# Shaping a nanobody interface against a bacterial STAS domain

The site considered here, on a bacterial STAS domain-containing protein, poses a mixed chemical problem. Aromatic and aliphatic side chains lie among acidic residues and exposed backbone groups, spread over helices, strands and loops. A binder must cover the nonpolar surface while offering partners to the polar groups it shields from water.

Target sequence: MENKNFTLNFKTSGTVTIVEFSGYLAAGVTERLVPEVESRLVQGCRNFLFDFRGVTMLESAAVAGILSTTEKIVDERQGYLAFCNLNDVSQRVLEMVGVFLYAGCFDTAEEAIAEMTD

Starting nanobody (VHH) sequence: DVQLQESGGGLVQAGGSLRLSCAASGSIDSFNVLGWWRQAPGKEREFVARILGRRLINLADSVKGRFTISIDSAENTLALQMNRLKPEDTAVYYCFAFSRGSYWGQGTQVTVSS

The two are predicted to dock like this:
Amino acid sequence: MENKNFTLNFKTSGTVTIVEFSGYLAAGVTERLVPEVESRLVQGCRNFLFDFRGVTMLESAAVAGILSTTEKIVDERQGYLAFCNLNDVSQRVLEMVGVFLYAGCFDTAEEAIAEMTD
Amino acid sequence: DVQLQESGGGLVQAGGSLRLSCAASGSIDSFNVLGWWRQAPGKEREFVARILGRRLINLADSVKGRFTISIDSAENTLALQMNRLKPEDTAVYYCFAFSRGSYWGQGTQVTVSS
């Protein structure tokens, strides 16, 4: 069964903007993720946590969007980004494209938020 | 063009401590990502520690509780304090910096004998 549905849920914990990814991450991720992150960046948000707990599949088109968004947060806007709850495959893929040169990686959202809060 | 130079490596007995330093040719405070990576013989380079924006610290699970990453603004260095060293920590340690470009040091050897 092929089902390329995904969700992005944006929420806040203190100064941290949390993006909860769920489902099958494919080409459509970029078209949702980029404008919603840009909106928060324009509002002054600078601390982002990408939570992958619900992710079942990560296609290359979604990886490209995630990388582009990482660069926008960290390089263009001088913000901070971390990932959490990555399965082994997602972590390896993001590592290969160089995301973790620029972003943190934590096991859980709670661990990440504790380091990012204040 | 930024140049990074590691120092402080060497031979140490298991259970011992070492402090690595990384000097930058420009102000260390100008980088929004600073970190340490390491590479053991026959293995891929792996993440050890990073500091984002001088405040967000991320450590690899294998070094938590033993290693501390910090910036010494007075010395203009990134430091890695390594305590309770294990033979598994034996590697070449590389300093990494990012701001508008990625920069790596040449590496410093750490050897932990049993």

All structures are predicted, and every statement about binding rests on a computed assessment of their interfaces rather than on measurement. Residues are numbered sequentially along each chain, not by an antibody scheme. Each round mutates the incumbent, the best design so far, and is judged against it.

## Round 1: L56V

L56V, in CDR2, makes the modelled interaction much weaker. The leucine rests against target F106 and M116, whereas the valine variant cannot be placed reliably on the target. Valine is shorter and branches closer to the backbone, so it may fail to reach this hydrophobic patch. The starting design remains the incumbent.

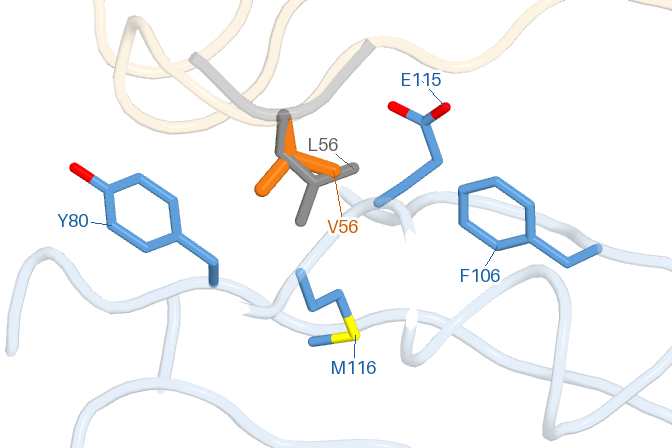
L56V laid onto the earlier pose, with the old side chain gray, the new one orange and target Y80, F106, E115 and M116 blue. Here and below, any dashes link polar atoms that lie close in one sampled model; the discussion ignores those that don't recur across predictions.

## Round 2: N32Y+F98M+S102I

Combining N32Y in CDR1 with F98M+S102I in CDR3 greatly weakens the modelled interaction. In the incumbent, N32 hydrogen-bonds to the backbone of target V74, F98 lies against target D75 and Y102, and S102 grazes target Y102. The variant has no dependable pose, and no individual mutation can be blamed. All are dropped.

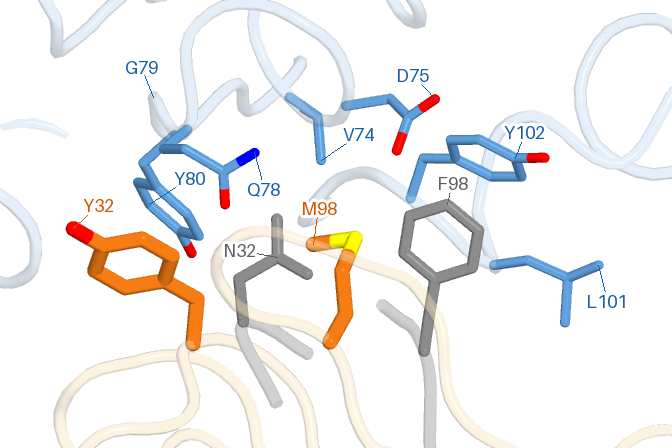
N32Y+F98M, shown with target residues including V74, D75, Q78 and Y102.

## Round 3: R100G

With R100G in CDR3, the modelled interaction is essentially unchanged. The arginine only brushes target D75 and Q78, and glycine keeps a marginal contact with D75. Despite the nearby acid, the positive charge appears to contribute little in this background. The incumbent keeps R100.

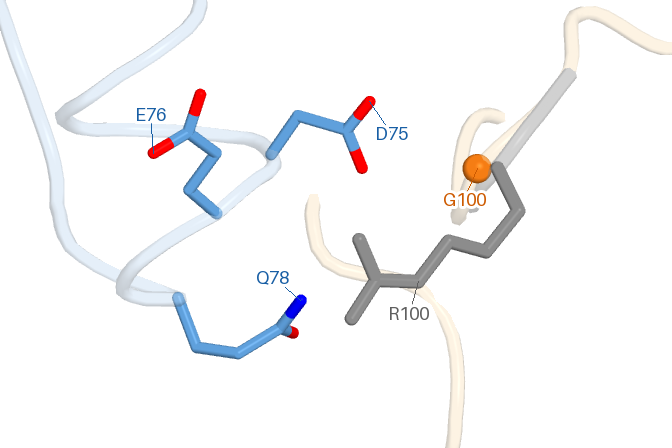
R100G beside target D75, E76 and Q78.

## Round 4: N32D

The modelled interaction becomes far weaker with N32D, which is discarded. Asparagine can donate a hydrogen bond to the backbone of target V74. Aspartate has a similar shape but cannot donate, and it brings negative charge toward target D75. Either difference could explain why no convincing pose emerges.

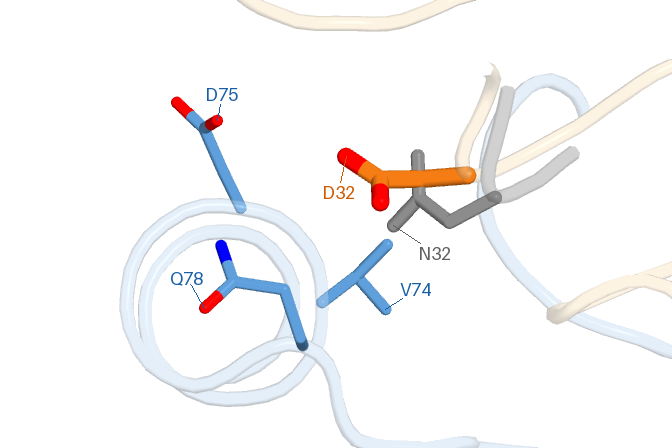
N32D with target V74, D75 and Q78.

## Round 5: N32E

N32E, at the same CDR1 position, also weakens the modelled interaction sharply. Glutamate reaches farther than aspartate but still lacks a donor for the backbone of target V74, and the variant's placement is again uncertain. Extra length does not seem to rescue an acid here, and N32 stays.

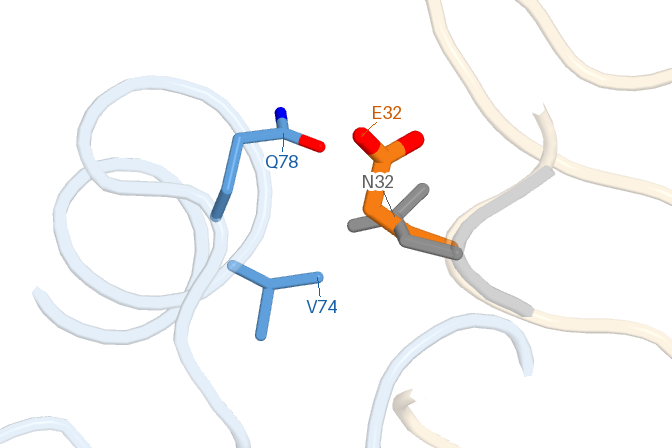
N32E laid onto the earlier pose, near target V74 and Q78.

## Round 6: G53S

G53S in CDR2 gives a weaker modelled interaction and is not retained. Glycine scarcely meets target Y80, while serine sits against it, so the contacts alone do not explain the loss. The loop may need a backbone conformation that glycine adopts more easily.

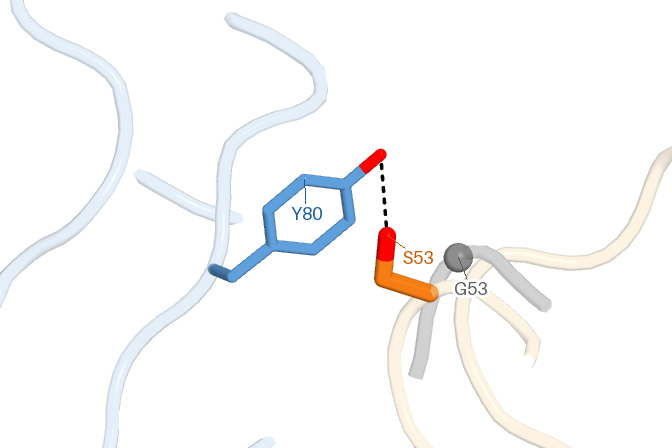
G53S next to target Y80.

## Round 7: N32S

A much weaker modelled interaction follows from N32S, leaving the incumbent in place. No reliable pose is found. Serine is neutral and can donate a hydrogen bond, but may be too short to reach the backbone of target V74. Negative charge therefore cannot account for every loss at this position; the placement of a donor probably matters too.

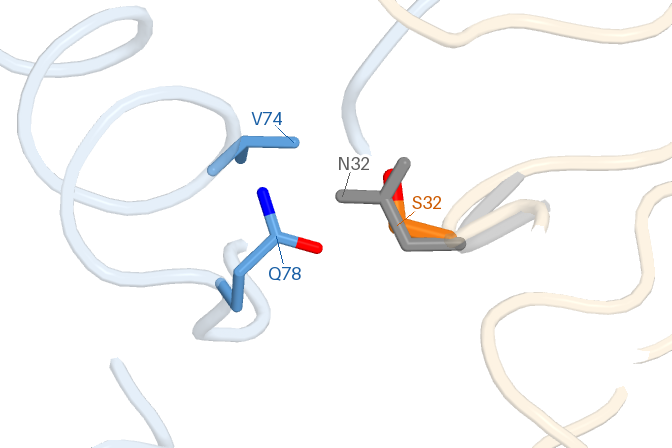
N32S superimposed on the earlier pose, with target V74 and Q78.

## Round 8: F98L

F98L in CDR3 leaves the modelled interaction about as strong as before. Leucine keeps the contact with target Y102 but gives up that with target D75, while the backbone of binder R100 gains a hydrogen bond to D75. These changes may offset each other. The mutation is not carried forward.

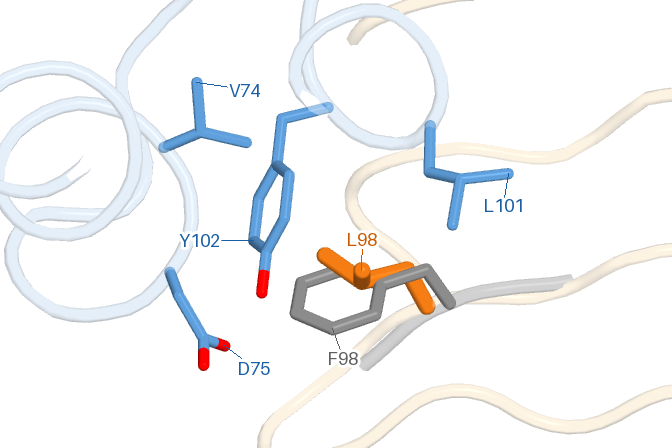
F98L among target V74, D75, L101 and Y102.

## Round 9: F98Y

F98Y makes the modelled interaction much stronger, and the variant becomes the incumbent. Tyrosine preserves the ring's contacts with target D75 and Y102 and adds a hydrogen bond to D75. The likely advantage is a hydroxyl that partners the carboxylate at no cost in aromatic packing.

Elsewhere, binder R100 settles against target D75, binder N32 loses its bond to the backbone of target V74, and binder R50 no longer lies against target G104.

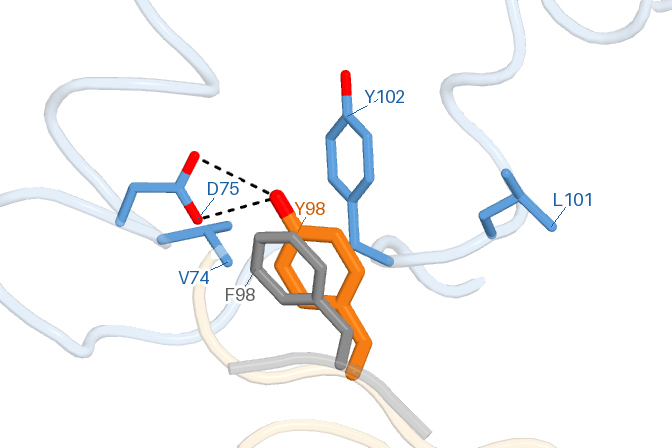
F98Y among target V74, D75, L101 and Y102.

## Round 10: L52R+I57L+S99K

Under L52R+I57L+S99K, spanning CDR2 and CDR3, the modelled interaction weakens severely. In the incumbent, L52 contacts target A103, the I57 backbone hydrogen-bonds to target E115, and S99 skims target Q78. The variant cannot be positioned with confidence and is rejected. Arginine may fit poorly in the leucine's nonpolar setting, although its effect is not isolated.

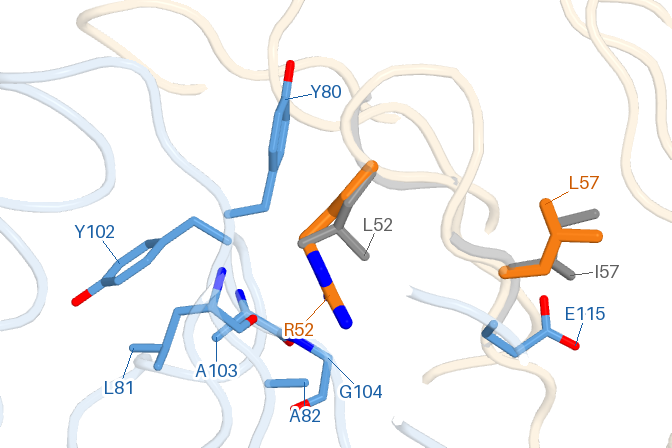
L52R+I57L laid onto the earlier pose, with target residues including Y80, A103 and E115.

## Round 11: R50K+I57L+F96L

R50K+I57L in CDR2, together with F96L in CDR3, makes little difference to the modelled interaction. Lysine keeps the arginine's hydrogen bonds to the backbone of target F100 and A103 but not its packing there. L96 contacts target L101 as the phenylalanine does. Binder position 57 loses its backbone bond to target E115, only grazing that residue and F106. The set appears tolerated but is not adopted.

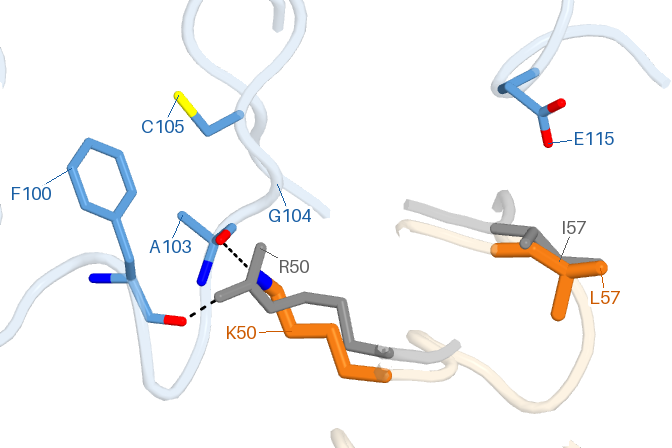
R50K+I57L with target F100, A103, G104, C105 and E115.

## Round 12: Y98K

The modelled interaction is far weaker after Y98K, so tyrosine stays. Lysine forms a salt bridge with target D75 and still touches target Y102, but the ring's packing against D75 disappears. Binder R100 also loses its packing and its hydrogen bond to the D75 backbone, although binder R50 regains contact with target G104. Charge pairing seems a poor substitute for the arrangement that tyrosine supports.

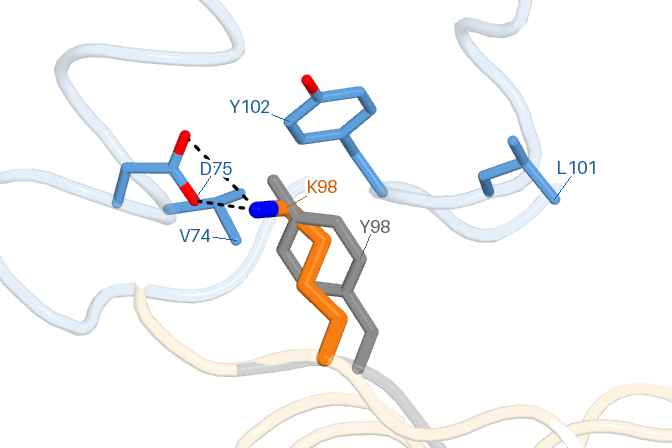
Y98K with target V74, D75, L101 and Y102.

## Round 13: L56I+N58Y+S99H

L56I+N58Y+S99H, in CDR2 and CDR3, produces a much weaker modelled interaction and is set aside. In the incumbent, L56 lies against target F106, E115 and M116, while S99 barely reaches target Q78. Binder N58 fits along target G104 to F106 and hydrogen-bonds to the C105 backbone. A bulky tyrosine could disrupt that fit, but with combined mutations and no trustworthy pose, this remains conjecture.

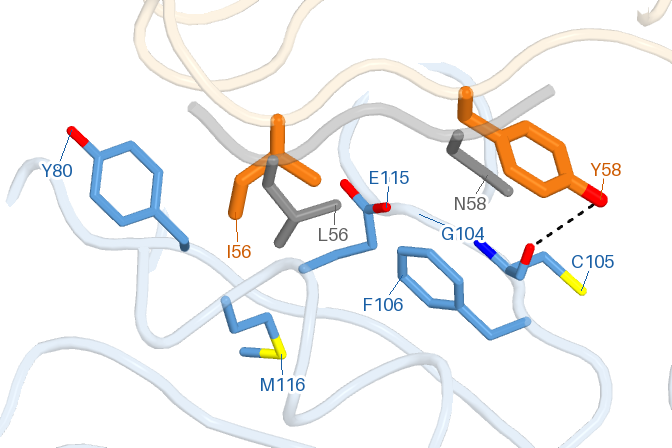
L56I+N58Y with target Y80, G104, C105, F106, E115 and M116.

## Round 14: N32H

With N32H in CDR1, the modelled interaction gets stronger, and the mutation joins F98Y in the incumbent. By this stage the asparagine hydrogen-bonds to target Q78. Histidine instead nestles against target Q78, G79 and Y80 and bonds to the G79 backbone, while binder L52 gains contact with Y80.

A compact polar ring may combine packing and hydrogen bonding in a way that serine, the acids and the larger tyrosine cannot. Those variants lack Y98, however, so the comparison is imperfect.

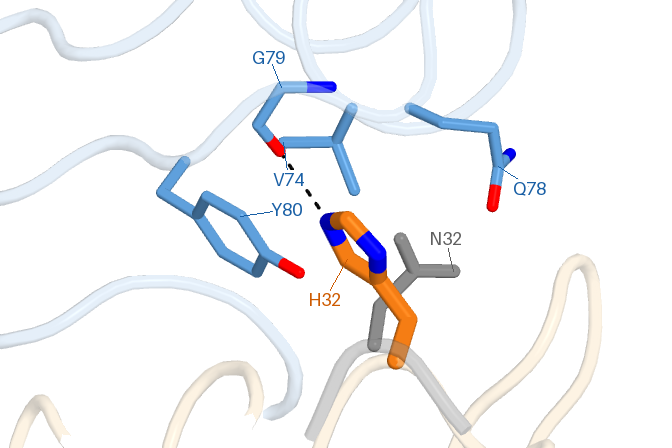
N32H beside target V74, Q78, G79 and Y80.

## Round 15: H32L+L52Y+I57L

H32L+L52Y+I57L, across CDR1 and CDR2, weakens the modelled interaction greatly, and the incumbent stands. A leucine side chain cannot reproduce the H32 bond to the backbone of target G79, and tyrosine may crowd the space where L52 meets target Y80 and A103. Without a credible pose, the fate of the I57 backbone bond to target E115 is unknown, and the causes cannot be separated.

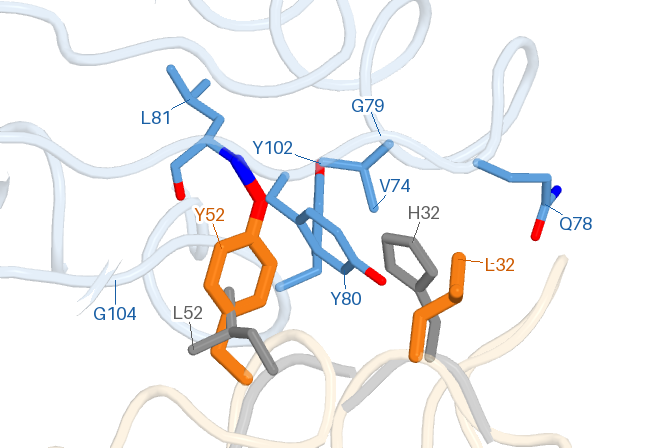
H32L+L52Y with target residues including Q78, G79, Y80 and Y102.

## Round 16: S99G

S99G in CDR3 leaves the modelled interaction far weaker and is discarded. Neither residue touches the target consistently, so direct contacts offer no explanation. Neighbouring binder R100 loses its hydrogen bond to the backbone of target D75, while binder R50 gains packing against target F100. Glycine may loosen the loop that presents Y98 and R100.

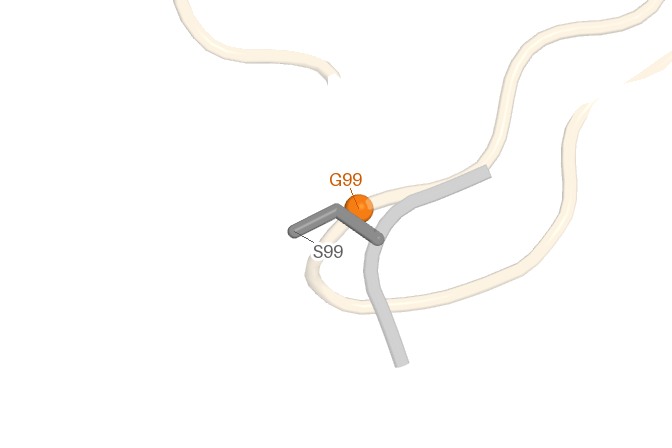
S99G, with no target residue close enough to be drawn.

## Round 17: D29S+L56I+I57R

The modelled interaction grows stronger with D29S+L56I+I57R, and all three mutations enter the incumbent. Position 29 in CDR1 makes no lasting target contact before or after. In CDR2, I56 keeps the leucine's contacts with target E115 and M116 but exchanges F106 for Y80, and R57 preserves the backbone bond to E115. Framework K64 gains a salt bridge with target D107.

Removing an acid and adding a base may suit this acidic site, but no single mutation can be credited. L56I also appears in round 13, which shows that a rejected combination need not rule out each member.

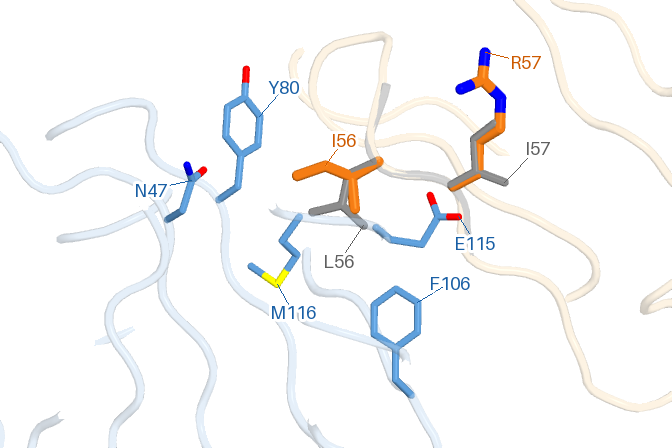
L56I+I57R with target N47, Y80, F106, E115 and M116.

## The resulting design

The best design overall carries D29S+N32H+L56I+I57R+F98Y. Its modelled interaction is much stronger than that of the starting nanobody, and its interface is predicted with confidence.

Final sequence: DVQLQESGGGLVQAGGSLRLSCAASGSISSFHVLGWWRQAPGKEREFVARILGRRIRNLADSVKGRFTISIDSAENTLALQMNRLKPEDTAVYYCFAYSRGSYWGQGTQVTVSS

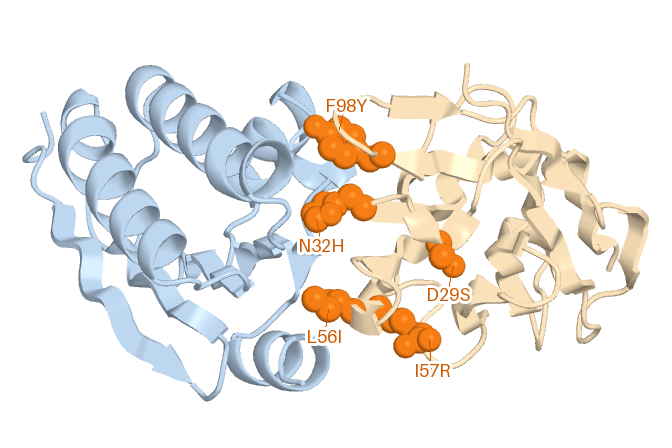
The final complex, with the target pale blue, the binder pale orange and the side chains that differ from the start as orange spheres.

## What the predictions favor

The clearest preference is for rings that both pack and hydrogen-bond: tyrosine at binder position 98, against target D75 and Y102, and histidine at 32, against the target stretch from Q78 to Y80. Nonpolar binder residues V33, W37, F96 and W104 cover the target patch formed by F100, L101 and Y102. Of these binder residues, only F96 is varied, with leucine tolerated in combination.

In CDR2, the models favor a long basic donor at 50 for the backbone of target F100 and A103, glycine at 53, and leucine or isoleucine at 56. L52 and N58 are best retained, though that evidence comes from combined mutations. Binder R55 bonds to target N47 and the M116 backbone, position 57 engages target E115 through its own backbone, and framework K64 pairs with target D107 and E111.

The predictions argue against acids or serine at binder position 32, serine at 53, valine at 56, lysine at 98 and glycine at 99. Added positive charge may suit this surface, but apparently only where packing, hydrogen bonds and loop shape are preserved.